The target is a phosphoesterase from Carnobacteriaceae: MKLVVVSDNHGNTYFMEEIYSIHQEDTDEWIHCGDSELLETHPLWQTYKTVRGNMDITSKFKPLRVERLGDLCYLLVHGHQHNIKSTYQTLGDLAEKEDAKIVFYGHTHKPKVEKAEGIIFVNPGSITQPRDRNKGTYLVLTVNDQLSNMTFTFYDQDHNIQEDLSTQISLNKE

The starting design is a 77-residue minibinder: MSPEEREERRREYERKYERLSKIAEKLDPDLRAKLEAALEEFYREYVVEGEPSLAVRERVFSLLFRLLKEQKERERQ

Folding the sequences together gives this model.
Amino acid sequence: MKLVVVSDNHGNTYFMEEIYSIHQEDTDEWIHCGDSELLETHPLWQTYKTVRGNMDITSKFKPLRVERLGDLCYLLVHGHQHNIKSTYQTLGDLAEKEDAKIVFYGHTHKPKVEKAEGIIFVNPGSITQPRDRNKGTYLVLTVNDQLSNMTFTFYDQDHNIQEDLSTQISLNKE
Amino acid sequence: MSPEEREERRREYERKYERLSKIAEKLDPDLRAKLEAALEEFYREYVVEGEPSLAVRERVFSLLFRLLKEQKERERQ
Repeated sequence: MKLVVVSDNHGNTYFMEEIYSIHQEDTDEWIHCGDSELLETHPLWQTYKTVRGNMDITSKFKPLRVERLGDLCYLLVHGHQHNIKSTYQTLGDLAEKEDAKIVFYGHTHKPKVEKAEGIIFVNPGSITQPRDRNKGTYLVLTVNDQLSNMTFTFYDQDHNIQEDLSTQISLNKE
Repeated sequence: MSPEEREERRREYERKYERLSKIAEKLDPDLRAKLEAALEEFYREYVVEGEPSLAVRERVFSLLFRLLKEQKERERQ
């Protein structure tokens, strides 16, 4: 299965439209980790699942989502209310309770993949406002049917692979 | 633009964007014609004439996004 993950575009819709067009043929899930600064009526939400970030003023976005794609369960949250800069503990406890293997988050504008206590925490970075590099980023995640091998491929806004950020994680069963 | 620079843009186009022609094949004929014309212009402006990538892409992909949405709306009805 293939998931495309974008975040923290802060009102710029162009790259989300371009990413959709390039990847739409074989993508199973479209994820946005908050701070879109868009209305809930925007056409992009017919494609991307989003959550409310700290810069979003609409009350219509959910603050947190627990989603299932086949046998994969994931948590989607912006992270601004979960102390994500200091610890994964709050989100990790919630993910374990929901049997989620992955937590997608945003807020920091820094792309990162980190495994902590059997849960993978994933930030695609900001597609428009990176805080640790010159170009925005997004993520393509591929997962095998057994949910035991996960490939995290980061791209910049020109669709070049960011090899220093990209990795593969193997999970023991489940 | 040097010949080497043009060849690199040609390879980049083939790697990243040539697959968009397959998307065009899945569109209704009127939408396909619009997309195919835009893709021809994309190649010419970016690869042949050396225009900046993002400026050309913004026009092409804004159109493509609208065409894809229109196609899906037709299929829903």

The site is mostly helical, spanning target Y14 to E25 and P43 to T47, with loops contributing K135 and Q157 to H159. The binder faces it with helices 1 and 3. All structures and binding outcomes here are computed, not measured. Each step mutates the parent, meaning the best binder so far.

## Step 1

Q: Does Y13Q help or hurt?

A: It is predicted to help. Neither side chain at this helix 1 position holds a target contact, so the effect seems indirect. The pose shifts: binder K16 leaves target D158, H159 and N160 for a salt bridge with target E18, while binder E12 pairs with target K135 but nears the like-charged D158. Y13Q is kept.

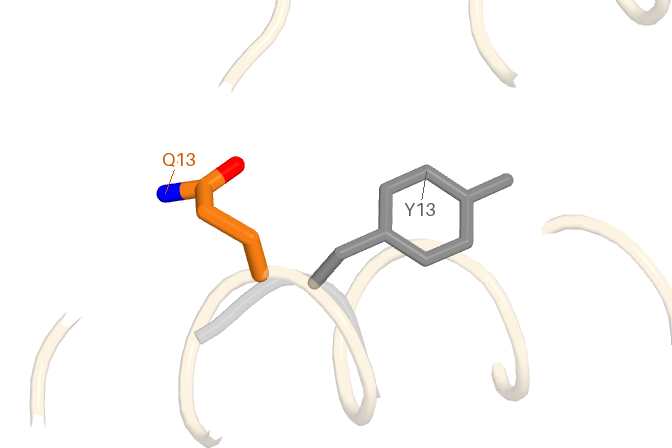
Y13Q, with the old binder laid onto the new pose, old side chain gray and new orange; target residues, blue elsewhere, are too distant to draw. These views use one predicted model apiece and draw its polar contacts as dashes; some don't hold up in repeat predictions, and the text doesn't count them.

## Step 2

Q: Would L54F with R57E bind better or worse than the parent?

A: Worse, in the prediction. On helix 3, E57 packs against and hydrogen-bonds to target Y14, which arginine only grazed, but F54 loses leucine's contact with that ring. The lost packing may outweigh the gain. Both are dropped.

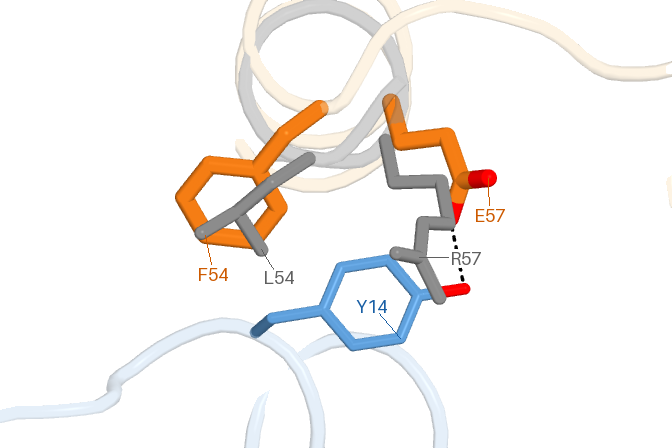
R57E and L54F with target Y14.

## Step 3

Q: Is E12Y likely to reinforce the interaction?

A: No, it likely undermines it. Tyrosine packs against and hydrogen-bonds to target D158, but apparently does not repay the lost salt bridge to target K135. The parent stays.

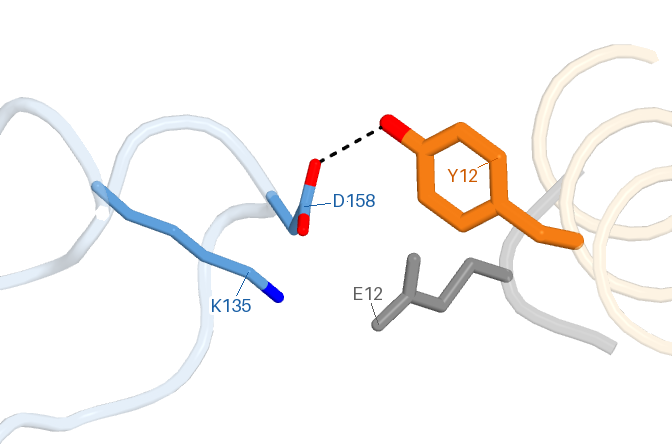
E12Y with target K135 and D158.

## Step 4

Q: With K16E, K26P, L68V and K69Y, would the complex be more or less stable?

A: Far less stable, as modelled, with no reliable placement for the binder. In the parent, K16 and K26 pair with target E18 and E25, L68 rests on target Y20 and S21, and K69 hydrogen-bonds to target T47. Charge reversal and a helix-breaking proline are plausible causes. None is kept.

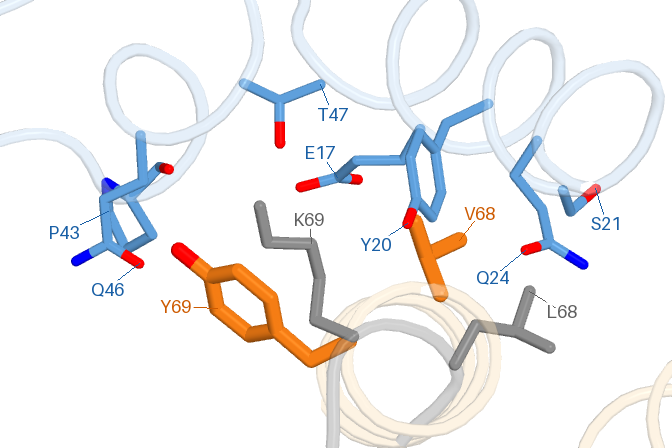
L68V and K69Y, laid onto the parent's pose, with target Y20, S21 and T47.

## Step 5

Q: Are E12M and R57M bad news for binding?

A: No, predicted binding rises. M12 packs on target D158, giving up the bridge to target K135 but removing a like-charge pairing. M57 settles against target Y14, and binder R19 gains a salt bridge to target E18. Flexible, uncharged side chains may fit both spots, though neither is tested alone. Both are kept.

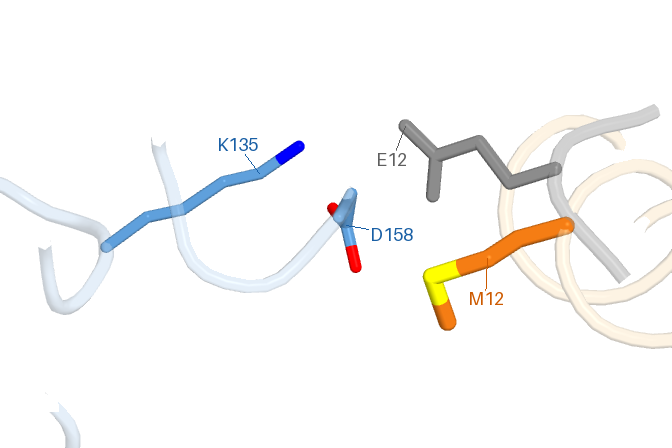
E12M with target K135 and D158.

## Step 6

Q: Is the K16S, K26N, E58Y, K72Y variant affinity-enhancing, affinity-reducing or neutral?

A: Strongly affinity-reducing by prediction, leaving no dependable pose. It removes the lysines that reach target E18, E25 and the Q24 backbone, and puts a ring where binder E58 skimmed target Y14 and E17. Losing positive charge beside an acidic helix probably contributes. The parent stays.

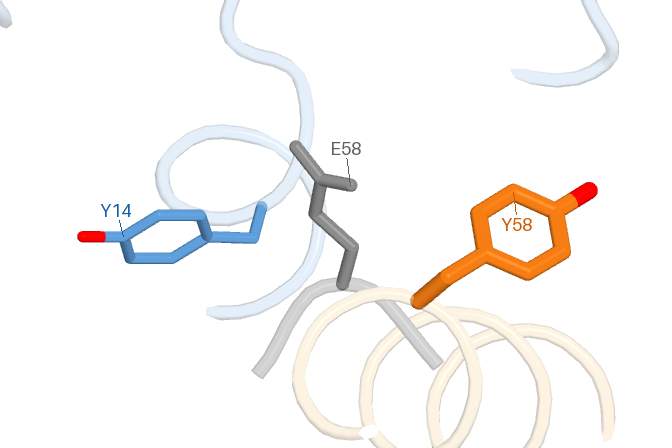
E58Y, laid onto the parent's pose, with target Y14.

## Step 7

Q: Do E8L, R19Q, K26F and E58V help or hurt?

A: They are predicted to hurt badly, and the binder's position becomes uncertain. Binder E8, R19 and K26 had formed salt bridges with target K135, E18 and E25, which neutral replacements cannot do. E58 made only glancing contact. All are discarded.

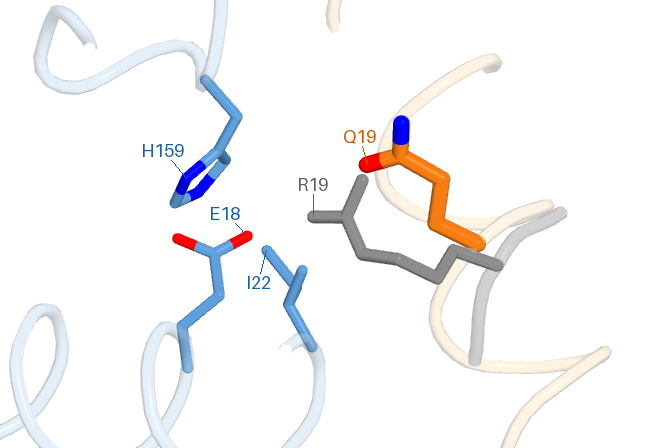
R19Q, laid onto the parent's pose, with target E18, I22 and H159.

## Step 8

Q: Should I expect better or worse binding from L64V with L68V?

A: Neither; expect about the same. The shorter helix 3 side chains withdraw from target S21, while V68 keeps target Y20 and picks up Q24. Gains and losses elsewhere may balance, including binder K69 reaching target Q46 and binder L54 leaving target Y14. The leucines stay.

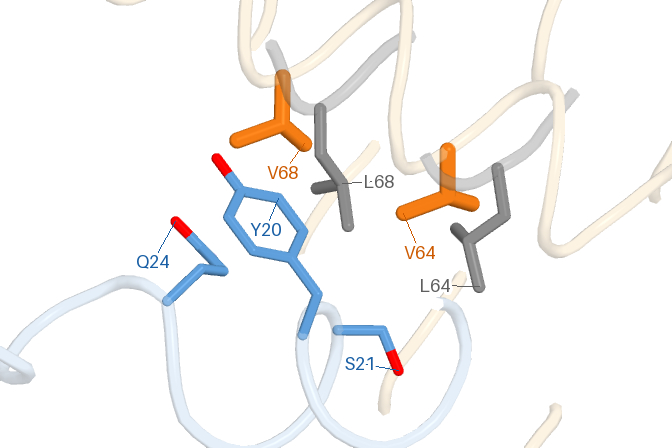
L68V and L64V with target Y20, S21 and Q24.

## Step 9

Q: Are R19S and L64Y likely to reinforce the interaction?

A: No, they likely undermine it severely, and no convincing pose emerges. Serine lacks arginine's charge for target E18 and its reach to target I22. Tyrosine may also be too bulky against target S21. Neither is kept.

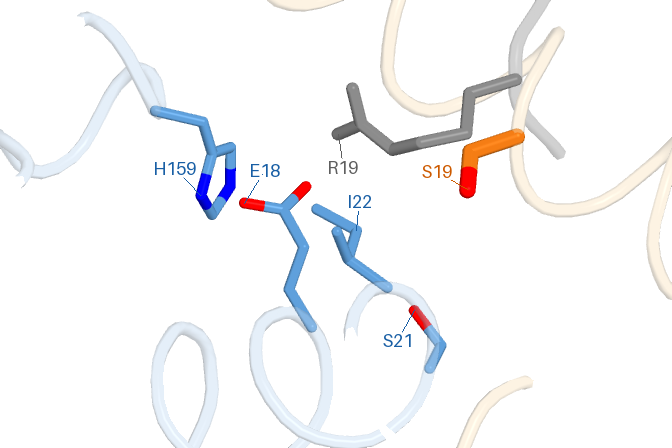
R19S with target E18, S21, I22 and H159.

## Step 10

Q: Would R19E, K26R, L64Q and F65L make the complex more or less stable?

A: Much less stable in the model, with no trustworthy pose. R19E puts an acid by target E18, although K26R preserves the charge facing target E25. L64Q makes a packing residue polar, and F65L removes the ring touching target E17, Y20, P43, L44 and T47. Their shares cannot be separated, and the parent stays.

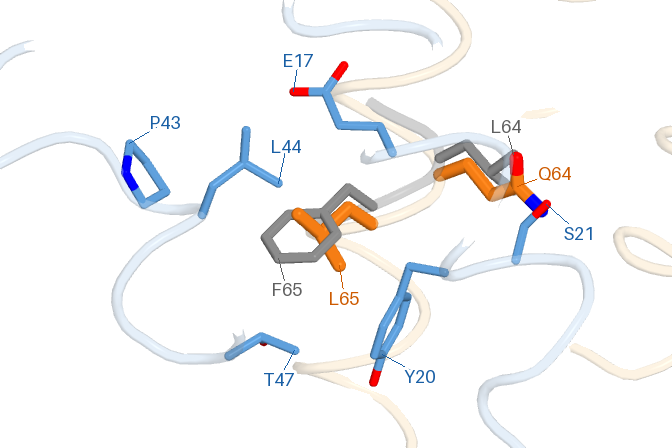
F65L and L64Q, laid onto the parent's pose, with target E17, Y20, S21, P43, L44 and T47.

## Step 11

Q: Are M57R, F61Y, K69R and K72A bad news for binding?

A: Yes, predicted binding suffers greatly. Y61 and R69 add hydrogen bonds to target E18 and Q46, respectively, but R57 loosens the packing on target Y14 and A72 loses the bond to the target's Q24 backbone. Those losses may matter more. All are dropped.

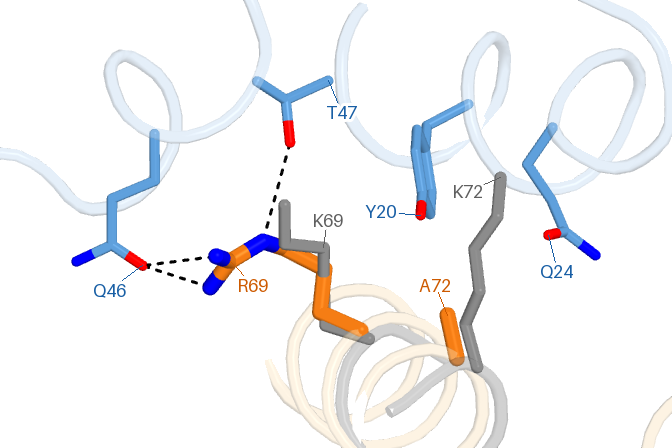
K69R and K72A with target Y20, Q24, Q46 and T47.

## Step 12

Q: Is K26P affinity-enhancing, affinity-reducing or neutral?

A: Sharply affinity-reducing, as computed, with no credible pose. Proline removes the salt bridge to target E25 and may distort helix 1; either could be responsible. This mutation alone could account for step 4. K26 stays.

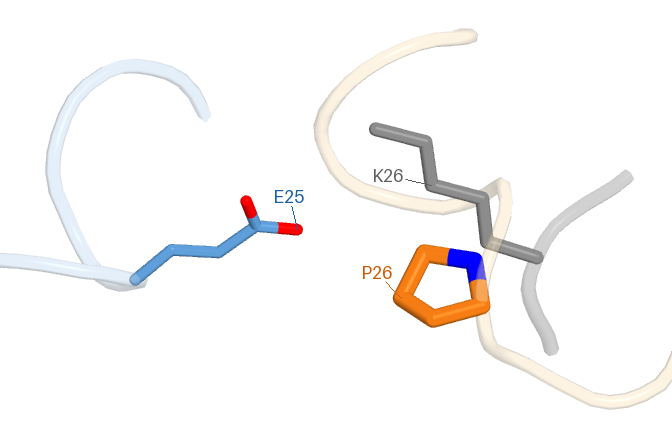
K26P, laid onto the parent's pose, with target E25.

## Step 13

Q: Does F61R help or hurt?

A: It is predicted to hurt a great deal. Arginine still touches target Y14 and E18, and even forms a salt bridge with the latter. However, binder M57, S62 and F65 lose contacts with target Y14, E17 and P43, respectively. The aromatic ring seems to support the surrounding fit, and it stays.

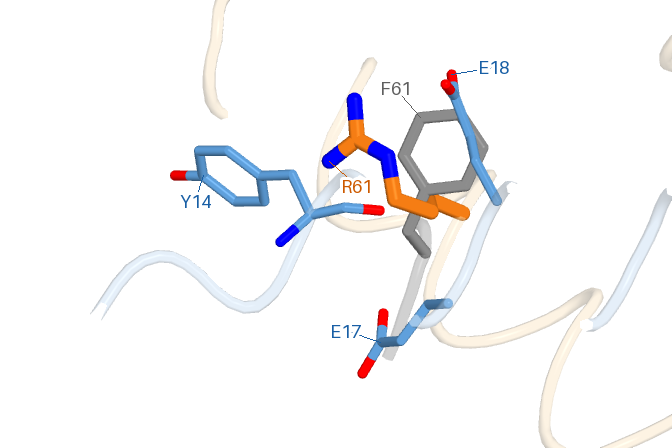
F61R with target Y14, E17 and E18.

## Step 14

Q: Would an E8P variant bind better or worse?

A: Worse, by prediction. The salt bridge to target K135 disappears with nothing in its place, and proline may also unsettle helix 1. E8 stays.

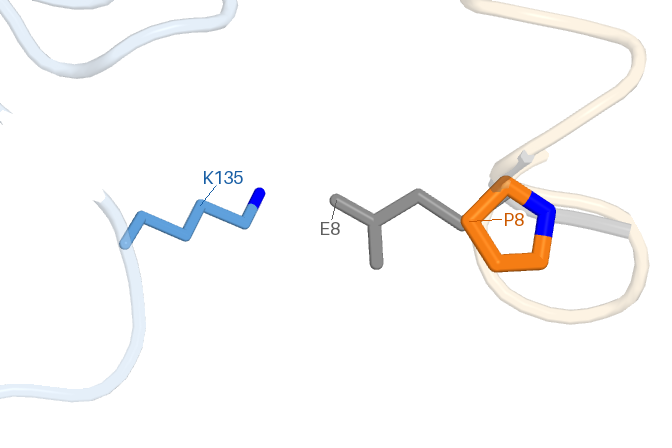
E8P with target K135.

## Step 15

Q: Are M12R, K16R, E36Q and F65Y likely to reinforce the interaction?

A: Yes, they likely reinforce it. R12 forms a salt bridge with target D158, despite nearing the positive K135, and R16 keeps the bridge to target E18. Y65 retains the ring's packing and adds hydrogen bonds to target T47 and the P43 backbone. Position 36, on helix 2, has no lasting target contact before or after. Binder R19 also reaches target H159. The new polar pairings may explain the gain, but no mutation is isolated. All four are kept.

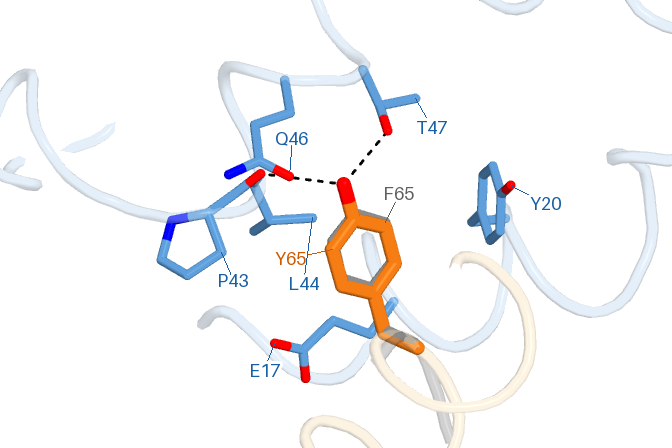
F65Y with target E17, Y20, P43, L44, Q46 and T47.

## Step 16

Q: Would I23V make the complex more or less stable?

A: About equally stable, as modelled. Isoleucine packs on target S21 and I22, whereas valine just brushes S21, and binder R19 slips off target I22 and H159. These contacts seem to contribute little. The parent stays.

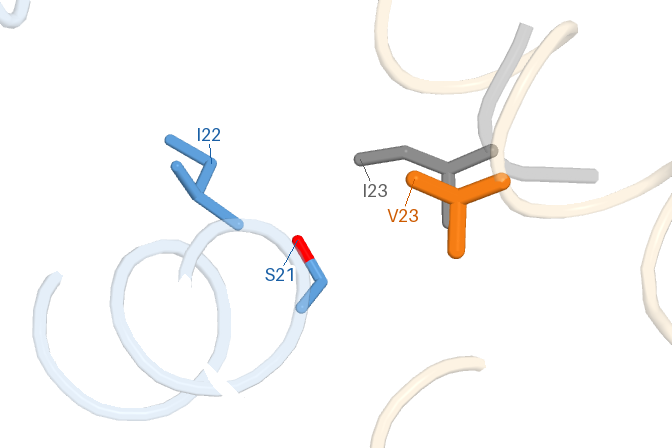
I23V with target S21 and I22.

## Step 17

Q: Are F61Y and Y65F bad news for binding?

A: No, the prediction is neutral. Y61 gains a hydrogen bond to target E18, while F65 gives up those to target P43 and T47. Both rings stay packed, so the changes may cancel, or the hydroxyls may matter little. Neither is kept.

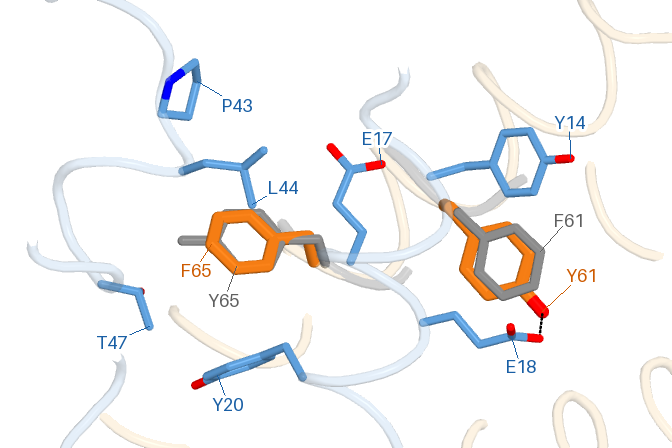
Y65F and F61Y with target Y14, E17, E18, Y20, P43, L44 and T47.

## Step 18

Q: Is the F61Y, L68A, K69R, K72D variant affinity-enhancing, affinity-reducing or neutral?

A: Heavily affinity-reducing in the prediction, with the pose unresolved. F61Y was tolerated in step 17, so suspicion falls on the others. Alanine offers little to target Y20 and S21, and aspartate cannot donate lysine's hydrogen bond to the target's Q24 backbone. K69R, beside target T47, keeps its charge but also appeared in step 11. The parent stays.

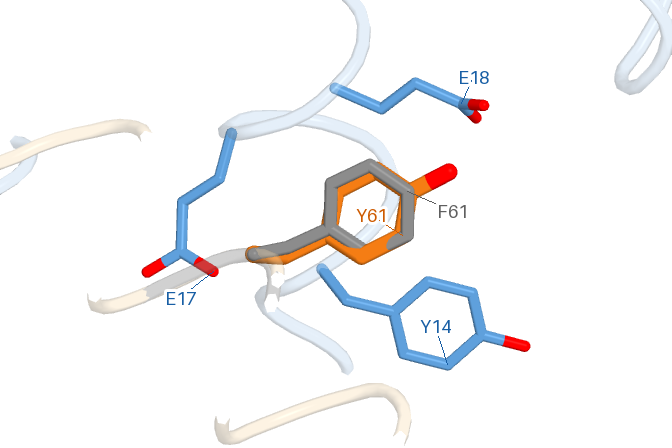
F61Y, laid onto the parent's pose, with target Y14, E17 and E18.

## What the target wants

The best design comes from step 15: MSPEEREERRRRQERRYERLSKIAEKLDPDLRAKLQAALEEFYREYVVEGEPSLAVMERVFSLLYRLLKEQKERERQ

It carries E12R, Y13Q, K16R, E36Q, R57M and F65Y, and is predicted to bind far better than the start, with a confidently modelled interface.

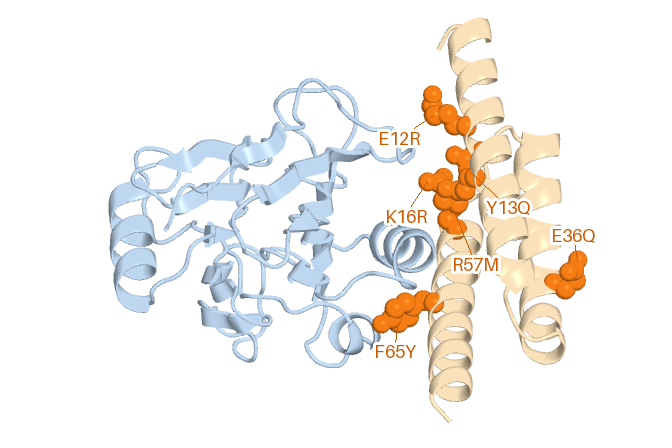
The final complex, target pale blue and binder pale orange, with side chains that differ from the start as orange spheres.

On binder helix 1, the predictions favor positive side chains at 16 and 19 for target E18 and at 26 for target E25, with arginine at 12 for target D158. Glutamate is preferred to proline at 8, and glutamine to tyrosine at 13.

On helix 3, they favor L54 and M57 against target Y14, an aromatic ring at 61 over target Y14 and E18, and another at 65 among target Y20, P43, L44 and T47. Leucine or valine suits 64 and 68, with lysines at 69 and 72 reaching target T47 and Q24.

They argue against prolines at 8 and 26, arginine at 61, and combinations that strip positive charge from helix 1 or trade away packing for extra polar contacts. Many of these preferences come from grouped mutations, so they are less certain position by position.